Client: A lysine on one of the target's helices meets my nanobody's framework, CDR1 and CDR3 at once. The target is a PPM-type phosphatase domain-containing protein from Digenea.

Target sequence: MPIRSVEERSLGDYAFKAAKDLGPTEQLISPEPEITVVDRDKDLDEIIVLACDGIWDVLTNEELCLLLQNRMRCVDDLSMICNETIDMCLYKGSSDNMSMVLVAFDPAPRVDPTSKTEDENLESVLVQRTKEFLEKHSKTEVTTEMVVEDLQASVGSLPSSGNWLCKIGKIQELIDSHRLAYSNRGIQNR

Starting nanobody: QVQLVESGGGLVQAGGSLRLSCAVSGRTSSVNIVGWFRQAPGKEREFVATIRWRDGSTLYADSVKGRFTISRDTAKNMVFLQMNSLKIEDTALYYCAVTLLPFDEGLEDPSFYKYWGQGTQVTVSS

Computed backbone of the complex, before any changes:
């Protein structure tokens, strides 16, 4: 497996860990960095990922690398892939702010037309089902959890590439648009 | 976050049976694969079995194939490991674990599992 990301406690030639100190008790603390030096292999090294602790609270290094490899076969926009990953981690209960930098090298995965088509179909199905749920509940406030529970209740009916985790941001956009329309109708507190 | 609690461990004679349970709670909507791993004292954590949440497909370590059966109850968010014909070398701390990703790669590797239970001890005596 040619992809390696640096563990959140370690630094290498291709990765960085940031430490911050916002303690109210004026504590001057920085953990000493763990330093790892790795020679770059231009033929095998696929990506570097720099991410905040919020990402690592949700995914192991191995899980993140596998997710990114799979997304790169579907989408050629690295910014979009980073945003999807952040949205997924925020939904899963990570903290407020997250950042992620993805650097791709020449051996990194390229878009595969079959994978791209399957991903577009999955997104289309998720969007349709979210819109149907919102229409069915047009007179109530709808939360992301409500939609997710509905989708999970019939997860076997989703396309075989049913990794909808990366689409949570799109689902939230639809919910936000519904919530805005609901509020603009002047509906008062119930 | 996902929480996992194992139960059903205990002391059993060689040739006997035990059934382990793993209760999955929290944000269970994102669970894709549940695995059982085990660790004997002084040894590394080793793969036992996995089950895919969506379709129930399974994978077993060669050392347990034919003796252990993994199953799931999606309505109750439970995973089970039925262990038959137990051997002394099956003695270990048994963990359930979850990966949120649906991929077939890395299923036998503990490093692909973010969430783990505390473990339940299985002791097989002669």
């Amino acid at each position: 497996m040619p992809i390696r990301s640096v563990e959140e406690r370690s630094l290498g030639d291709y990765a960085f860990k940031a430490a911050k100190d916002l303690g109210p008790t004026e504590q001057l603390i920085s953990p000493e960095p763990e330093i790892t030096v790795v020679d770059r292999d231009k033929d095998l090294d696929e990506i570097i990922v720099l991410a905040c602790d919020g990402i690592w609270d949700v995914l192991t290094n191995e899980e993140l690398c596998l997710l990114l490899q799979n997304r790169m076969r579907c989408v050629d926009d690295l910014s979009m892939i980073c945003n999807e990953t952040i949205d997924m981690c925020l939904y899963k209960g990570s903290s407020d702010n997250m950042s992620m930098v993805l650097v791709a090298f020449d051996p990194a995965p390229r878009v595969d037309p079959t994978s791209k088509t399957e991903d577009e179909n999955l997104e289309s199905v998720l969007v349709q089902r979210t819109k149907e749920f919102l229409e069915k509940h047009s007179k109530t406030e709808v939360t992301t959890e409500m939609v997710v529970e509905d989708l999970q209740a019939s997860v076997g009916s989703l396309p075989s590439s049913g990794n909808w985790l990366c689409k949570i941001g799109k689902i939230q956009e639809l919910i936000d648009s519904h919530r805005l329309a609901y509020s603009n109708r002047g509906i008062q507190n119930r | 976050q996902v929480q996992l609690v194992e139960s059903g461990g205990g002391l059993v004679q060689a040739g006997g049976s035990l059934r382990l349970s793993c209760a999955v709670s929290g944000r269970t909507s994102s669970v894709n694969i549940v695995g059982w791993f085990r660790q004997a004292p002084g040894k590394e954590r080793e793969f036992v079995a996995t089950i895919r949440w969506r379709d129930g497909s399974t994978l077993y370590a060669d050392s347990v194939k034919g003796r252990f059966t993994i199953s799931r109850d999606t309505a109750k968010n439970m995973v089970f490991l039925q262990m038959n014909s137990l051997k002394i070398e099956d003695t270990a701390l048994y963990y359930c674990a979850v990966t949120l990703l649906p991929f077939d790669e890395g299923l036998e590797d503990p490093s692909f599992y973010k969430y783990w239970g505390q473990g339940t001890q299985v002791t097989v005596s002669s």

Consultant: That is target K92, numbering each chain sequentially rather than by an antibody scheme. Every structure and effect we discuss is computed, not measured.

Client: Is the nanobody with R54->M, L101->D and P102->T a weaker or stronger partner?

Consultant: Much weaker, the prediction suggests. Originally R54 rests on target V155 and G156, L101 on target E63 and L67, and P102 on target N163. The variant has no reliable pose. Aspartate beside E63 may be repelled, but no mutation is isolated.

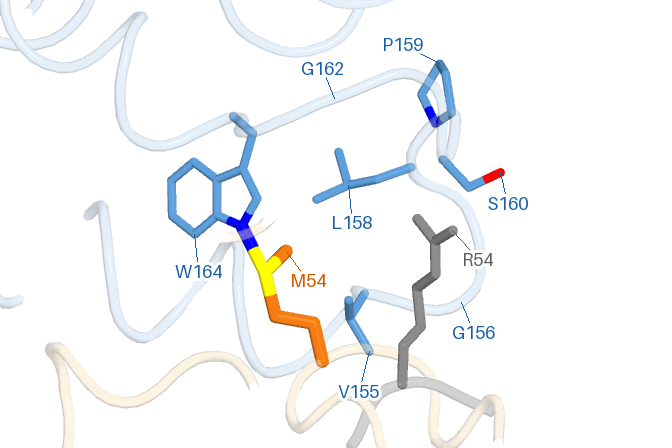
R54->M near target V155 and G156, with the old side chain gray, the new one orange and target residues blue. Each close-up shows one of several predicted models, with close polar atoms joined by dashes; the text goes by what most predictions agree on, which may be fewer bonds.

Client: Quick check on L100->K, S111->I and Y113->F: gain, loss or wash?

Consultant: A large predicted loss. Binder L100 lies against target K92, while S111 and, faintly, Y113 meet target T60. The new placement is uncertain, though lysine facing lysine is plausibly unfavorable.

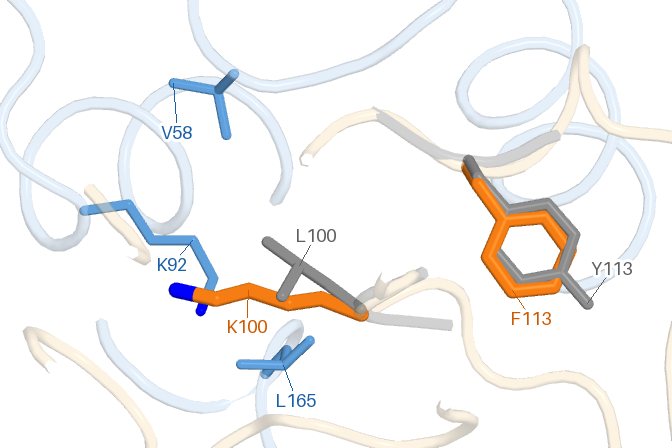
L100->K and Y113->F laid onto the earlier pose, with target V58, K92 and L165.

Client: Suppose R27->F, F103->L and Y115->G are present. Is it a poorer binder?

Consultant: Yes, far poorer as modelled, with no convincing pose. In the starting design, R27 forms a salt bridge with target E145, Y115 grazes target D57 and V58, and F103 covers target L66, L67 and N70. Leucine may cover that largely greasy patch less well.

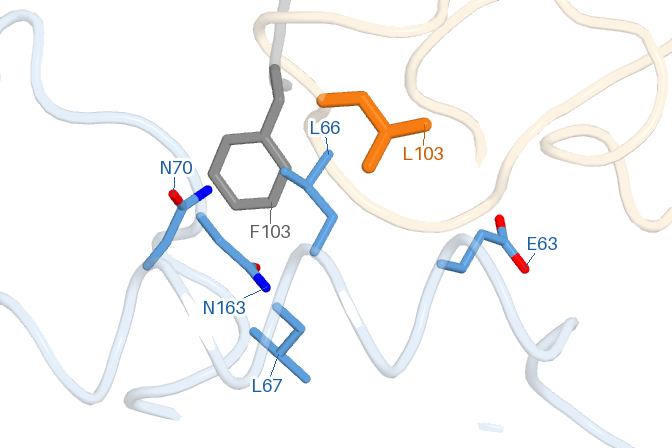
F103->L near target L66, L67 and N70.

Client: What do R27->Y and F112->W predict for engagement?

Consultant: Probably much weaker engagement, so the starting design remains the incumbent. Binder F112 sits against target E62 and L66, where tryptophan may be too bulky. With no dependable pose and R27 also changed, that is conjecture.

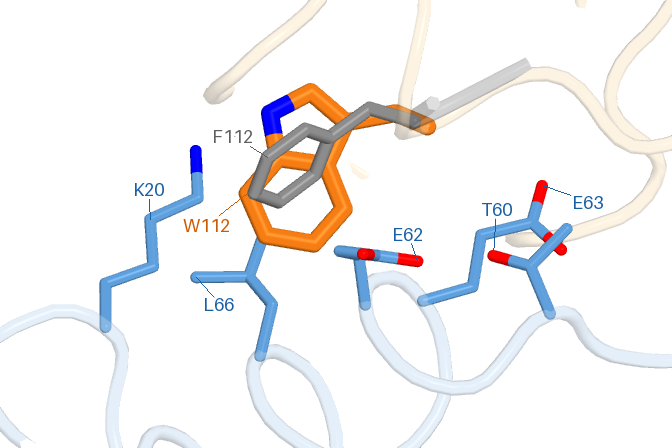
F112->W near target E62, E63 and L66.

Client: Do T99->D, S111->T and Y113->F make a stronger binder than the incumbent?

Consultant: Yes, predicted stronger, and all three carry forward. T111 keeps the backbone hydrogen bond to target T60, which F113 still just brushes. D99 trades a hydrogen bond with target E63 for a nearby like charge. The pose shifts: binder R27 moves its hydrogen bond from the backbone of target Y91 to that of K92, and binder L100 loses its bond to E63. These contacts don't readily explain the gain.

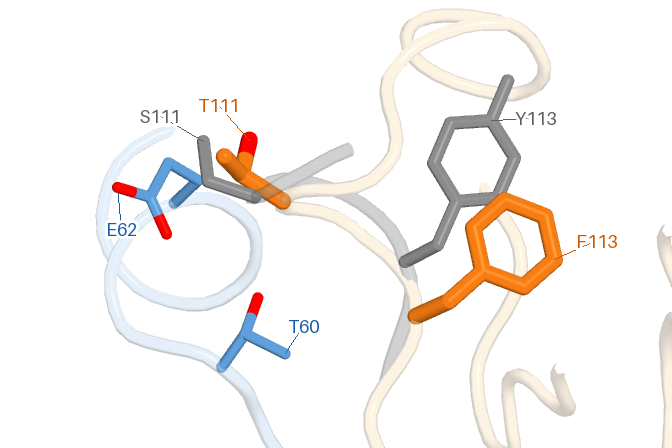
S111->T and Y113->F with target T60 and E62.

Client: Is binding worse after N32->L, L100->N and F112->L?

Consultant: Yes, it is computed to be far worse, with no settled pose. The incumbent's N32 skims target K92, L100 contacts target V58, and F112 spans target E62, E63 and L66. A polar residue at 100 and a smaller one at 112 could both cost hydrophobic packing.

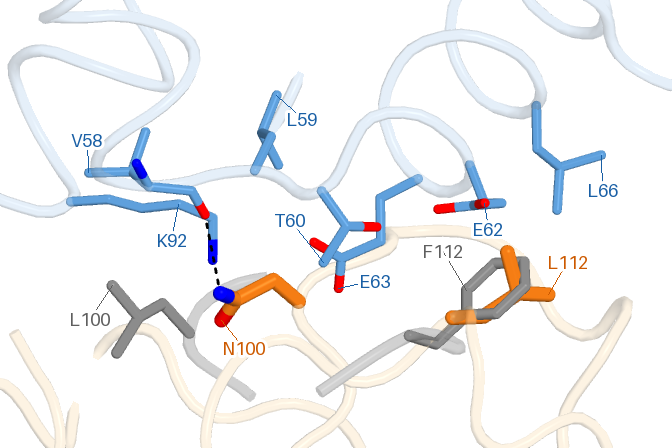
F112->L and L100->N with target V58, E62, L66 and K92.

Client: Weaker or stronger with R27->Y, S30->E and R54->Y?

Consultant: Much weaker, by prediction. Binder R27 and S30 hydrogen-bond to the backbone at target K92, and R54 leans on target Q152. Glutamate may not fit where serine does, but the variant cannot be placed confidently.

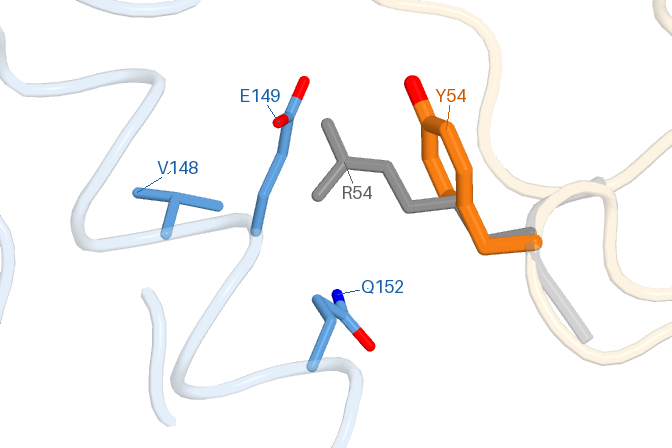
R54->Y laid onto the earlier pose, near target V148, E149 and Q152.

Client: P102->F with T111->V: gain, loss or wash?

Consultant: A heavy computed loss, without a trustworthy pose. Binder P102 only grazes target N163, and T111 bonds to target T60 through its backbone, which valine also has. Added bulk at 102 or the missing hydroxyl at 111 might matter.

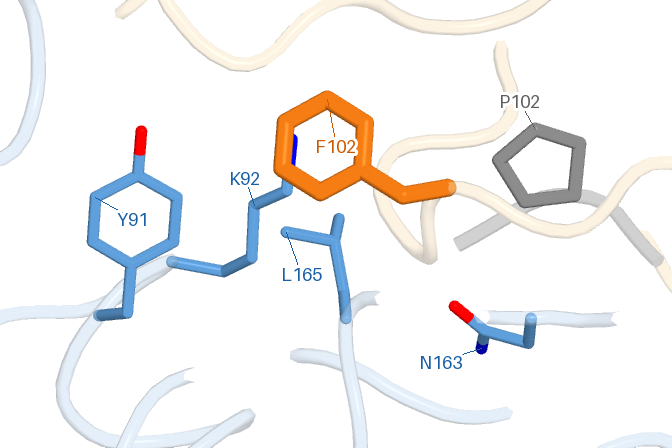
P102->F laid onto the earlier pose, near target K92, N163 and L165.

Client: Suppose this round brings L101->F and D104->E. Is the binder poorer?

Consultant: No, it is predicted to be better, and becomes the incumbent. F101 keeps leucine's contacts with target V58, L59, M88 and K92 and also reaches L165. E104 makes no steady contact, whereas D104 bonds to the backbone of target G162. The ring plausibly fills a hydrophobic hollow more fully, though the two effects aren't separated.

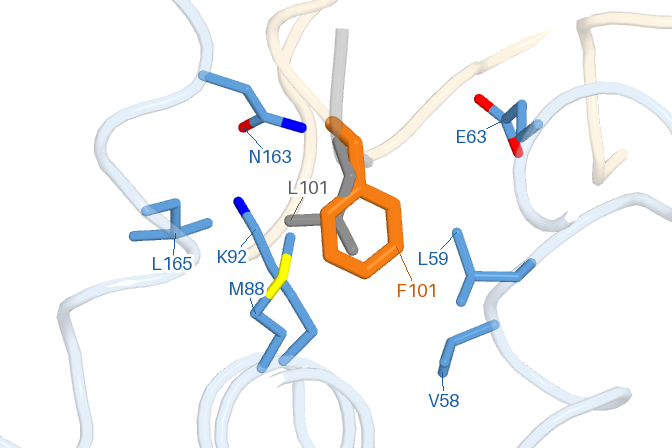
L101->F among target V58, L59, M88, K92 and L165.

Client: Predict the consequence of D99->S, L100->F and F101->W.

Consultant: Probably far weaker engagement, with no clear docking position. Serine removes the like charge near target E63, but L100 and F101 both already press on target V58 and K92. Enlarging them together may overfill that space.

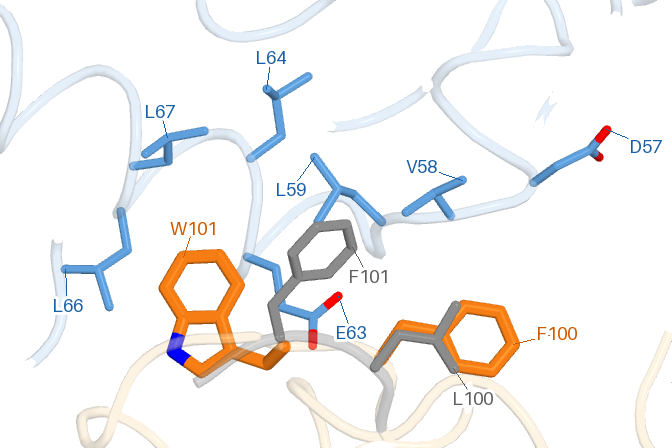
F101->W and L100->F with target V58, L59 and E63.

Client: Does a variant with R54->V, K114->N and Y115->L beat the incumbent?

Consultant: No, its modelled binding is far weaker. V54 hardly reaches target Q152, which R54 lies against. K114 bonds to the backbone of target W56 and lines D57, V58 and T60; N114 bonds instead to target E63 and the V58 backbone. L115 loses tyrosine's bond to the backbone of target D57, and binder F112 leaves target L66. The new bonds apparently don't compensate.

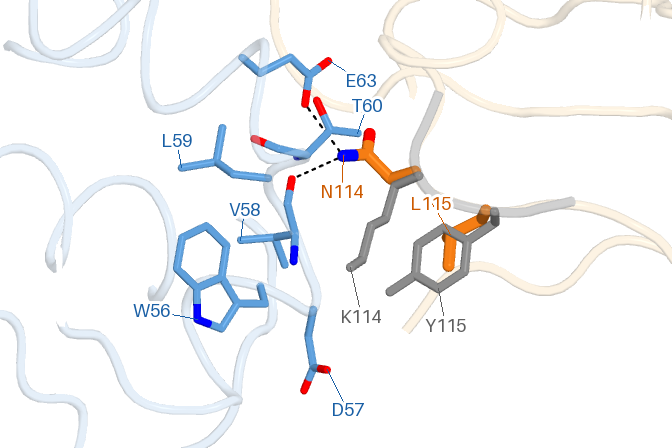
K114->N and Y115->L with target W56, D57, V58 and E63.

Client: Is it worse than the incumbent after P102->F, E105->I and T111->V?

Consultant: Yes, much worse in the prediction, and its pose is unresolved. In the incumbent, P102 touches target L165, E105 target L66, and T111 target T60 and E62. The mutations at 102 and 111 again come together, so either could be responsible, and isoleucine at 105 offers no rescue.

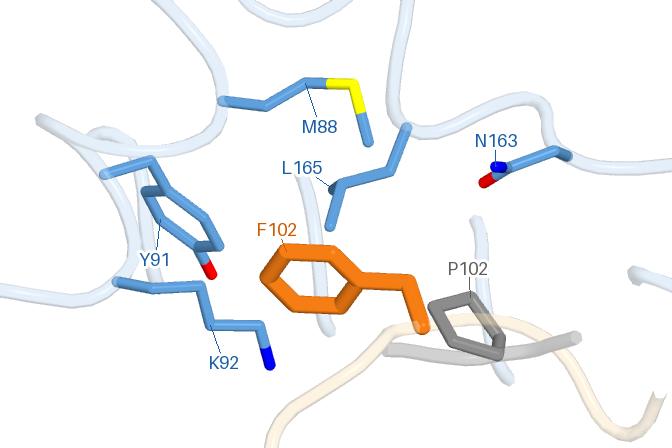
P102->F laid onto the earlier pose, near target M88, N163 and L165.

Client: Do D99->W, F101->L and F112->L give a weaker or stronger partner?

Consultant: A far weaker one is expected, and no credible pose emerges. The binder gives up one ring against target M88 and L165 and another against target L66, while adding bulk near target E63. Any of these could hurt.

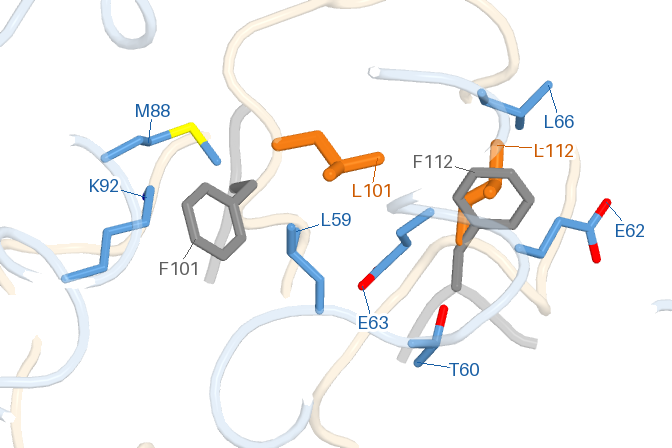
F101->L and F112->L with target L59, E62, L66 and M88.

Client: Gain, loss or wash for L100->I, F113->L and Y115->F?

Consultant: A large modelled loss, with placement uncertain. These look conservative, and binder F113 scarcely meets target T60. But isoleucine branches differently against target V58 and K92, and phenylalanine lacks the hydroxyl that presumably bonds Y115 to the backbone of target D57.

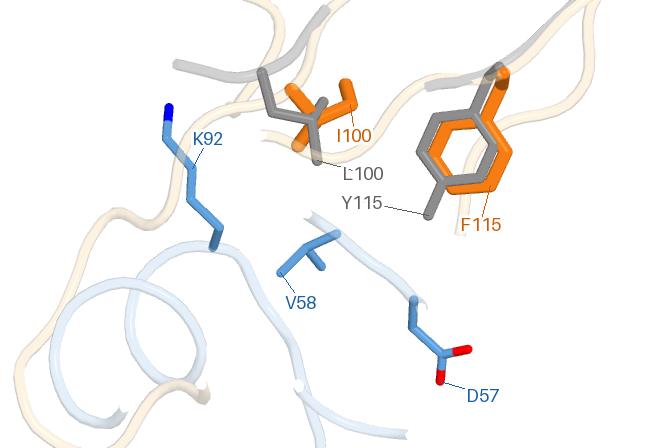
L100->I and Y115->F laid onto the earlier pose, with target D57, V58 and K92.

Client: Would R27->L, R54->D and P102->S make it a poorer binder?

Consultant: No, a better one by prediction, and all three are kept. The pose shifts, and L27 gives up arginine's contacts with target K92 and G93. D54 adds a hydrogen bond to the existing contact with target Q152. Where proline rests on target L165, S102 hydrogen-bonds to target S161 and G162. Serine offers a hydroxyl and a backbone NH that proline lacks, which may suit this loop, though the credit belongs to the set.

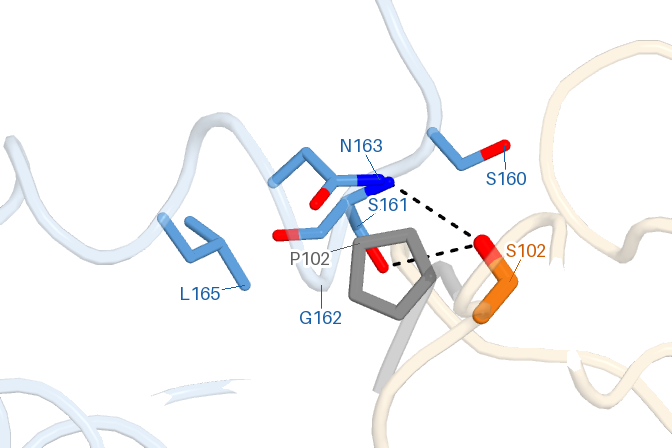
P102->S beside target S161, G162 and L165.

Client: What is the forecast for S30->R, V31->I and F103->G?

Consultant: Probably much weaker engagement. R30 turns a hydrogen bond with target E145 into a salt bridge, but I31 loses valine's hold on target K92, Q152 and L165, and G103 loses the ring's contacts with target E63, L66, L67 and G162. The pose shifts, and binder F101 leaves K92. The lost packing seems to outweigh the new charge pair.

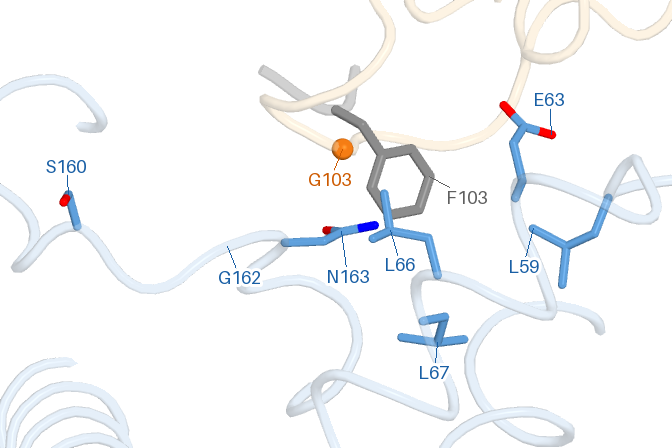
F103->G near target E63, L66, L67 and G162.

Client: Which design comes out best?

Consultant: The one carrying R27->L, R54->D, T99->D, L101->F, P102->S, D104->E, S111->T and Y113->F. It is predicted to bind far better than the start, with a confidently modelled interface.

Its sequence: QVQLVESGGGLVQAGGSLRLSCAVSGLTSSVNIVGWFRQAPGKEREFVATIRWDDGSTLYADSVKGRFTISRDTAKNMVFLQMNSLKIEDTALYYCAVDLFSFEEGLEDPTFFKYWGQGTQVTVSS

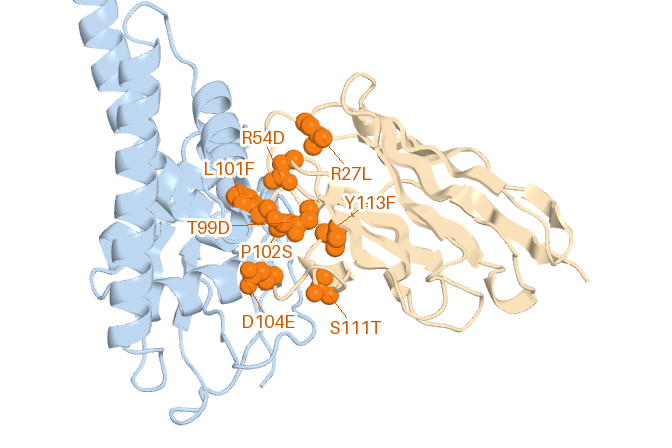
The final complex, with the target pale blue, the binder pale orange and side chains that differ from the start as orange spheres.

Client: So what does this target want?

Consultant: The predictions favor a closely fitted hydrophobic CDR3: L100 against target V58 and K92, F101 among target L59, M88 and L165, and F103 and F112 on the target helix bearing E63 and L66. Around that core they favor hydrogen bonds, from S102 to target S161 and G162, D54 to target Q152, T111 to target T60, and K114 and Y115 to the backbone of target W56 and D57. Small CDR1 residues, T28, S29 and V31, hold target K92.

They disfavor variants that shrink those phenylalanines, enlarge 101 or 112 to tryptophan, put polar residues at 100 or 101, place a ring at 102, or replace K114 or Y115. Every round combines mutations, so each of these preferences is an inference.